# Fitting a helical minibinder to GXX51_04460

How can one small protein complement a surface that is both charged and greasy? On the bacterial UPF0102 protein GXX51_04460, an arginine-rich helix lies beside hydrophobic side chains, and a binder must cover the latter without burying an unpaired charge. Our binder has 74 residues in three helices. All structures and effects on binding here are computed, not measured, and reflect how a structure prediction model rates the interface.

Target sequence: MTASSKNLGAQGEELAARYLSACGYVILERNYRSPGGEIDIIAQDGAATCFIEVKTRRSLAYGQPGEHITREKRRRIIRSAISYLSKRGAAAATRACRFDVVYVIFDGATPGDEPRIELVRNAFTL

Starting binder: QKKSEKVEKIIKEAKDKLEKMRKSEDYDEEEFFDLFEETMEELEEEFEEEGLSEEEQQAFLSMFTLAVFDAAAQ

The two are predicted to dock like this:
Amino acid sequence: MTASSKNLGAQGEELAARYLSACGYVILERNYRSPGGEIDIIAQDGAATCFIEVKTRRSLAYGQPGEHITREKRRRIIRSAISYLSKRGAAAATRACRFDVVYVIFDGATPGDEPRIELVRNAFTL
Amino acid sequence: QKKSEKVEKIIKEAKDKLEKMRKSEDYDEEEFFDLFEETMEELEEEFEEEGLSEEEQQAFLSMFTLAVFDAAAQ
């Protein structure tokens, strides 16, 4: 693992946040931390509060968007979402909550060496 | 859904307990999360016992997720 792997992750998260904003999401929090885990981005998409995982990849060996999120990872994200909601509250008790994934792929396949960004809405449930 | 009344009961009882915890002056986020985890285990066991399809399981997990988040946001 090179030192640039940490920089790539930070770059990927920043690109994801800008991409989400361009898609009409309103960013509420970034790098939300709780005792049980972290959430990369929390954002509003219309009436839905979205808990968003950012996956940054360098290799063409990584294939398809929608790669499995392990059960353990899903539980950690949900634990952090519970913490967020208990501290920030929701505007309404019926506000929809959703889990999205943004893939940021630095594989050189796009013109100008720009990363390819793919948003998967509603990528997993419990 | 002619089956799964037990699953619905598990979810409703968990929701009620989570709401009471959240409103308590002694609210403890760790206890809230522990009940969530315990309920997940009960649901998984009941899903397996009833032989629910993945689609049926997802529907109930969505229902439980809404209940958990609604309780947490109180």

Each candidate is made from the best design so far and compared with it. Substitutions are always in the binder, and target residues are identified as such.

## The rim of the hydrophobic patch

What does V68M do in helix 3?

Result: it is predicted to be tolerated. Methionine rests on target I82 just as valine does, so its extra length finds no new partner. We keep the starting design.

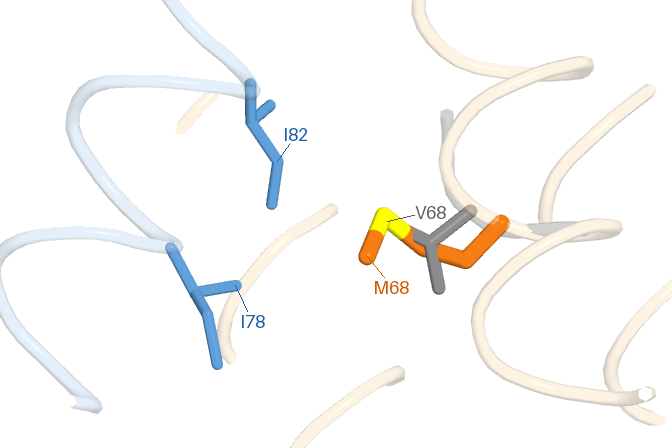
V68M near target I78 and I82, with the old side chain in gray, the new one in orange and target residues in blue. These views use one predicted model apiece and draw its polar contacts as dashes; only those that persist from model to model count as bonds in the text.

How does E29L, in helix 2, fare?

Result: predicted affinity rises. Leucine gives up the glutamate's hydrogen bond to target S83 but still lies against that residue. Meanwhile, binder Y27 gains a hydrogen bond to target S86, and binder E37 a salt bridge to target R79. A nonpolar side chain may cost less to bury here. E29L is carried forward.

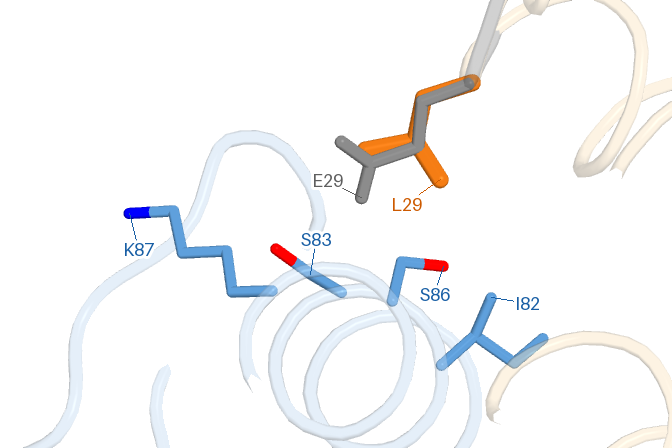
E29L beside target I82, S83, S86 and K87.

What follows from E37Q+D70S, in helices 2 and 3?

Result: the pair is predicted to be severely damaging, and the model can no longer place the binder reliably. E37 forms salt bridges with target R75 and R79, whereas D70 only grazes target R95. Neutralizing E37 is the likelier cause, though the two substitutions are not separated.

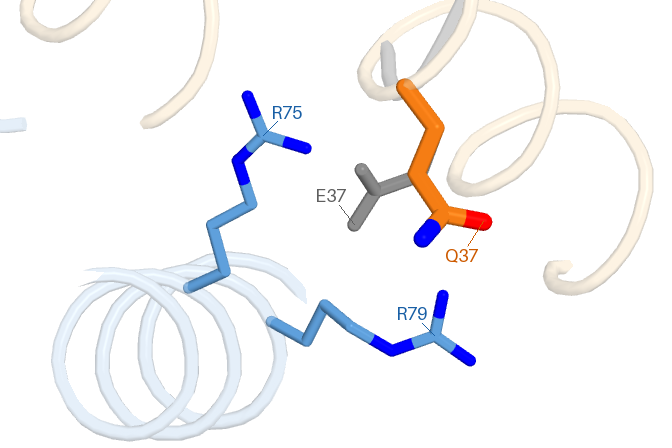
E37Q near target R75 and R79, with the variant laid onto the earlier design's pose.

What about L61K+A73I, both in helix 3?

Result: this candidate is inferior by the score. Isoleucine makes fuller contact with target L85 and G89 than alanine does. Lysine still lies on target L126, as leucine does, but brings a positive charge to a hydrophobic contact near several arginines. That could be the cost, although either substitution may contribute.

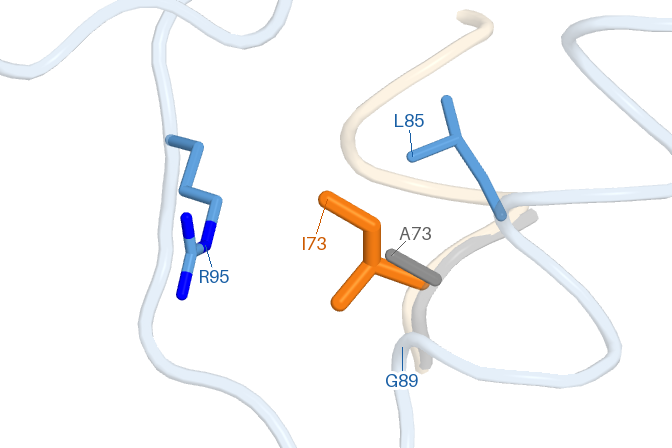
A73I beside target L85, G89 and R95.

Does L66F, also in helix 3, make a difference?

Result: the predicted binding is about the same. Leucine only brushes target R95, and phenylalanine finds no lasting partner, which suggests a peripheral position. The best design so far still carries only E29L.

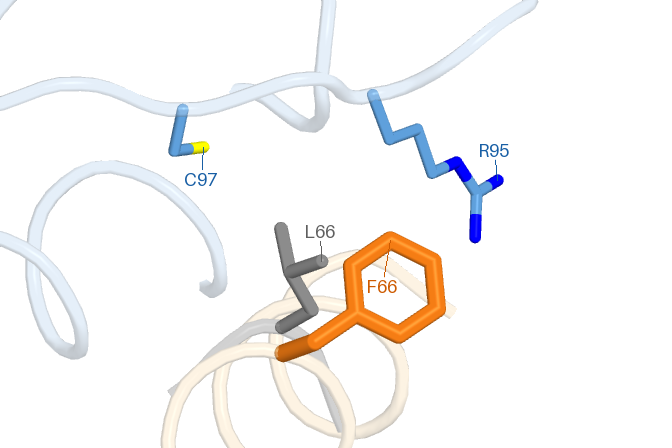
L66F near target R95 and C97.

## Along the target's helix

What happens with F33R in helix 2?

Result: predicted affinity falls steeply, and no trustworthy binding arrangement emerges. F33 lies against target R79 and I82. Arginine would put a positive charge beside another and take away a hydrophobic contact, which plausibly explains the collapse.

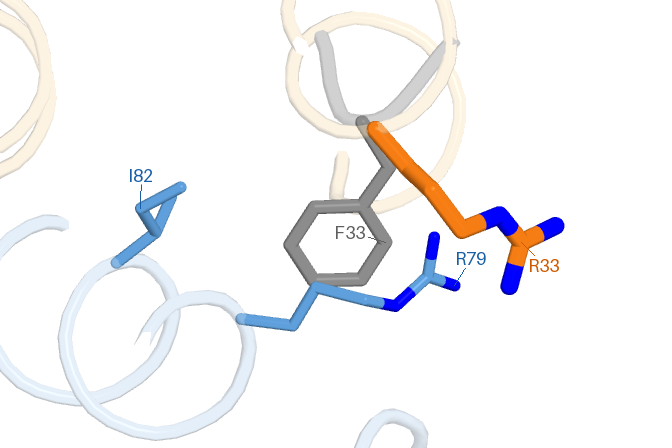
F33R near target R79 and I82, with the variant laid onto the earlier design's pose.

And F33I+E37D, one helical turn apart?

Result: together they are expected to help. Isoleucine keeps the contact with target R79, though the one with I82 drops out in this comparison. Aspartate lies against target R79 and retains that salt bridge, but not the one to R75, which binder F36 now touches. Shorter side chains of the same chemical character may let helix 2 settle better. Both are carried forward, and neither can take sole credit.

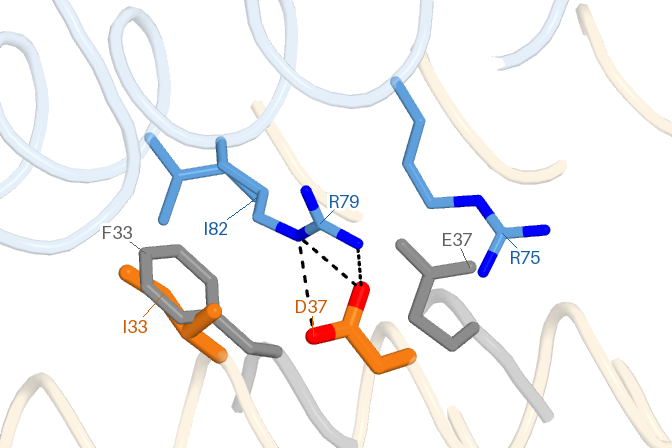
F33I+E37D facing target R75, R79 and I82.

How does R22L+A72F, in helices 1 and 3, compare?

Result: it is expected to hurt. Leucine cannot replace the hydrogen bond from R22 to the backbone of target S86. Phenylalanine extends alanine's contact with target I82 to L85, but the binder shifts and its F69 loses both of those partners. The new ring may be crowding its neighbor.

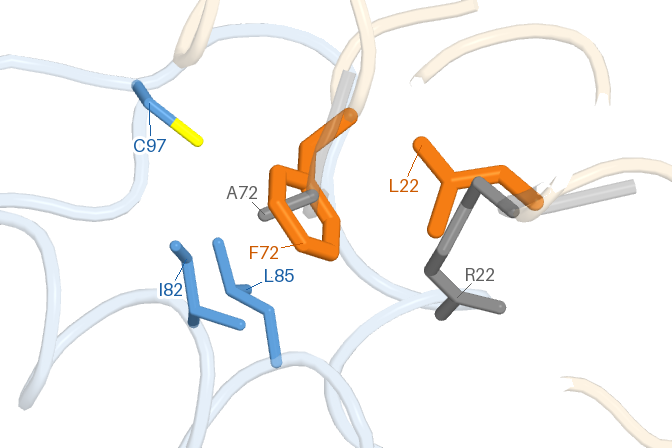
A72F+R22L with target I82, L85 and C97, the old binder laid onto the new pose.

## The target's tail and the binder's framework

What comes of E46Q+S62L, in helices 2 and 3?

Result: this candidate is superior by the score. Position 46 has no steady contact before or after. At 62, serine's hydrogen bond to the backbone of target L126 gives way to leucine packing on target F124, joined by binder L61. Binder Q57 and Q58 also gain hydrogen bonds to target R71 and R74, respectively. The contacts point toward S62L, but it is not tested alone. Both substitutions join the best design so far.

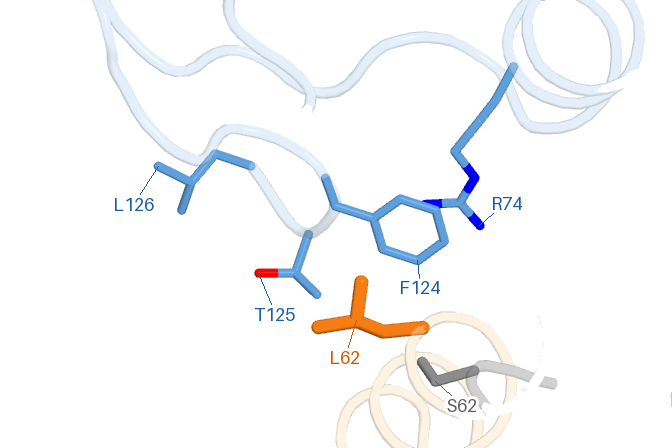
S62L beside target R74, F124, T125 and L126.

Does K2L+E13D, in helix 1, matter?

Result: predicted affinity falls. Neither position holds a contact with the target in either design, so the contacts do not explain the decline.

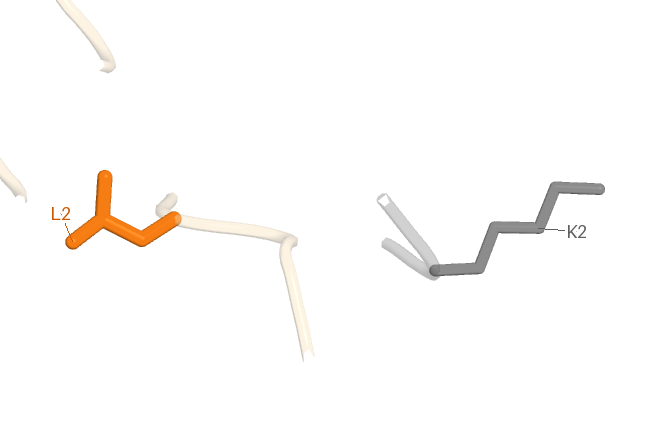
K2L, with the old binder laid onto the new pose and no target residue close enough to draw.

What is the effect of F36Y+L66D, in helices 2 and 3?

Result: the combination is predicted to be highly damaging. Tyrosine keeps phenylalanine's contacts with target I78 and I82 but loses R75, and aspartate loses leucine's faint touch on target C97. Binder E54 and Q57 let go of target R71, and binder Q58 of target R74. A hydroxyl and a carboxylate may be costly to desolvate near this hydrophobic surface, but we cannot apportion the blame.

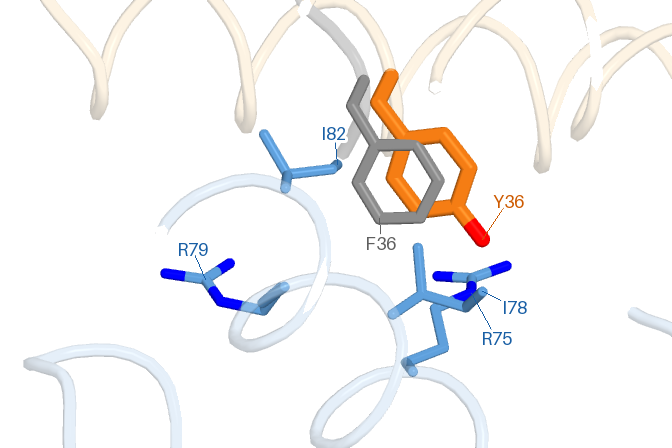
F36Y among target R75, I78, R79 and I82.

## Helix 3 and its neighbors

Where does E19L+L66F, in helices 1 and 3, leave us?

Result: it is expected to hurt. Position 19 stays out of contact, while F66 sits more fully on target C97 than leucine does. However, binder L61 and T65 lose target F124, and binder Q58 loses target R74. L66F alone was tolerated before the tail contacts changed, so either substitution could be responsible now.

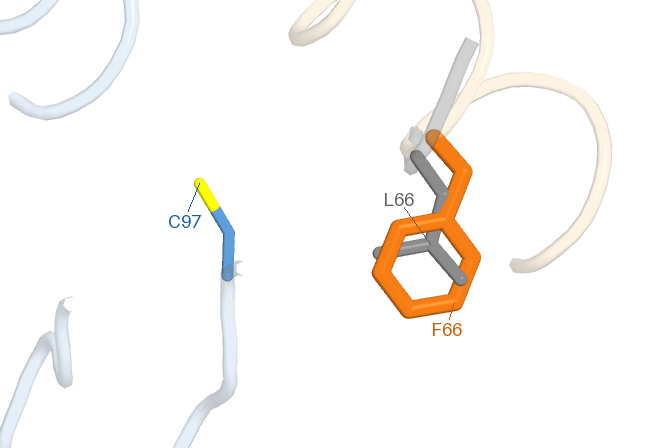
L66F, from E19L+L66F, beside target C97.

How about E54P+L66F, both in helix 3?

Result: by the score, it is far inferior. F66 again reaches target C97, but proline removes the salt bridge from E54 to target R71. The hydrogen bonds from binder Q57 and Q58 go too, as does the contact of binder L61 with target F124. Losing the acid may loosen this whole end of the helix, though L66F could share the cost.

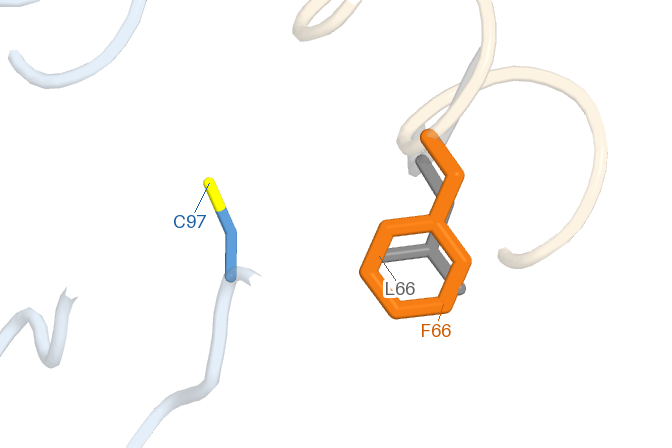
L66F, from E54P+L66F, next to target C97.

And E5P+L66F, with the proline in helix 1?

Result: predicted affinity drops sharply. Neither residue at position 5 engages the target, and F66 now meets target C97 and F99. Yet binder E54 and Q57 lose target R71, and binder L61 loses target F124. Proline lacks the backbone NH that a helix uses and may disturb the fold, but the contacts cannot confirm this.

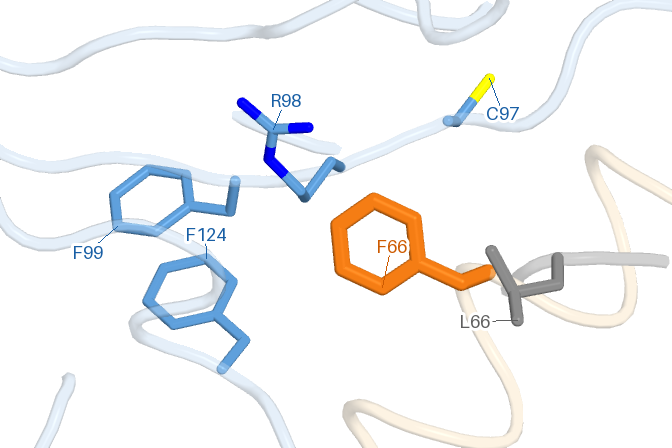
L66F, from E5P+L66F, near target C97, R98, F99 and F124.

What does L61F do by itself in helix 3?

Result: it is predicted to be damaging. Leucine nestles against target F124, whereas phenylalanine makes no stable contact. Target R71 loses binder E54 and Q57 and pairs with binder E44 instead. The ring seems to fit this space poorly, despite being hydrophobic.

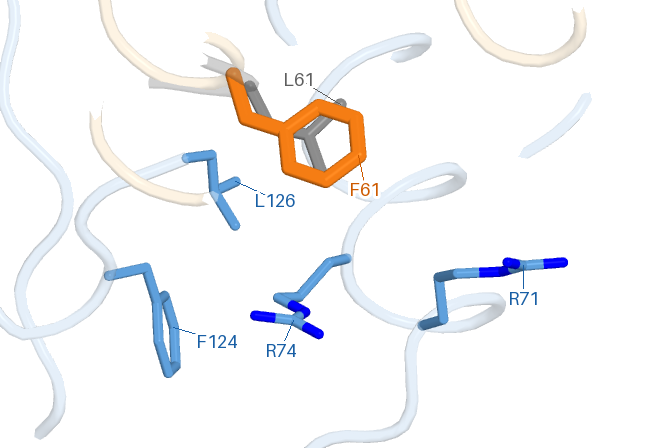
L61F near target R71, R74, F124 and L126.

## The central pocket and the helix 2 face

How does F60Y+F69L, in helix 3, compare?

Result: the pair is predicted to be tolerated. Position 60 stays clear of the target. L69 no longer reaches target F51 and I78 as phenylalanine does, but it keeps target A81, I82, L85, C97 and F99. The pocket apparently accepts a smaller hydrophobic residue. The best design so far is unchanged.

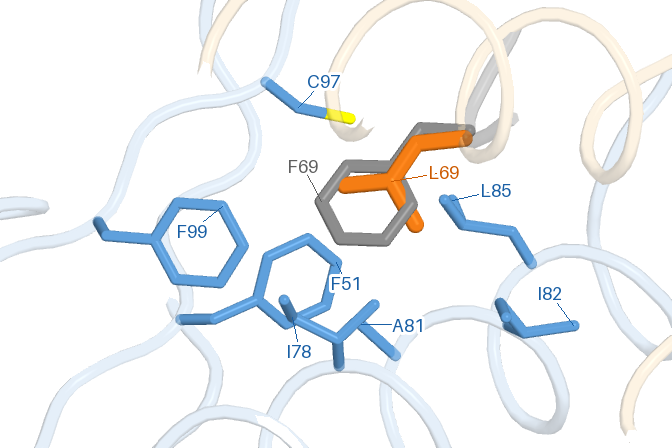
F69L among target F51, I78, A81, I82, L85, C97 and F99.

What happens with L29R+E44R in helix 2?

Result: it is expected to hurt badly. R29 loses leucine's contact with target S83. R44 loses glutamate's salt bridge to target R75 and only skims target L126, as the binder adopts a different pose. Repulsion from the target's arginines is a reasonable inference, with the share of each substitution unknown.

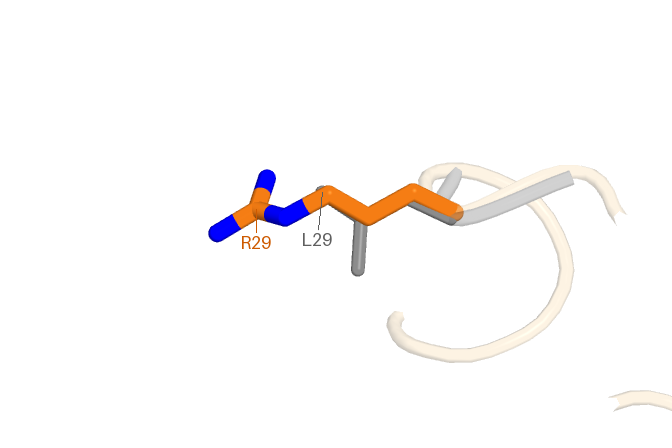
L29R, with the old binder laid onto the new pose and no target residue near enough to draw.

## What this target wants

The best design overall carries E29L+F33I+E37D+E46Q+S62L. It is far superior to the start by the score, and its interface is modelled with confidence.

Final binder: QKKSEKVEKIIKEAKDKLEKMRKSEDYDLEEFIDLFDETMEELEEQFEEEGLSEEEQQAFLLMFTLAVFDAAAQ

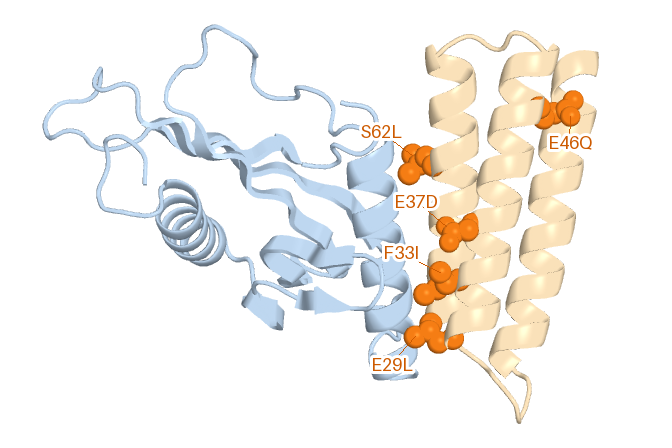
The final complex, with the target in pale blue, the binder in pale orange and side chains that differ from the start as orange spheres.

The predictions favor a hydrophobic center. Binder F32, I33, F36, V68 and A72 gather around target I82, and binder F69 fills the pocket beside it, where leucine also appears acceptable. Leucine suits binder position 29, against target S83, and positions 61 and 62, which join binder T65 on target F124.

Around that center, the predictions favor acids and hydrogen-bonding groups. In the final model, binder D37 pairs with target R75 and R79, binder E41 and E44 with target R75, binder E54 with target R71, and binder D70 with target R95. Binder Q57 and Q58 hydrogen bond to target R71 and R74, while binder R22 and Y27 hold target S86.

They disfavor arginine at binder position 33 and phenylalanine at 61. From paired substitutions, they also caution against removing the acids that face arginines, adding positive charge or helical prolines, placing polar groups at 36 and 66, and enlarging 72. Extra bulk at 66 or 68 brings no predicted gain, so a side chain's fit and charge appear to count for more than its size.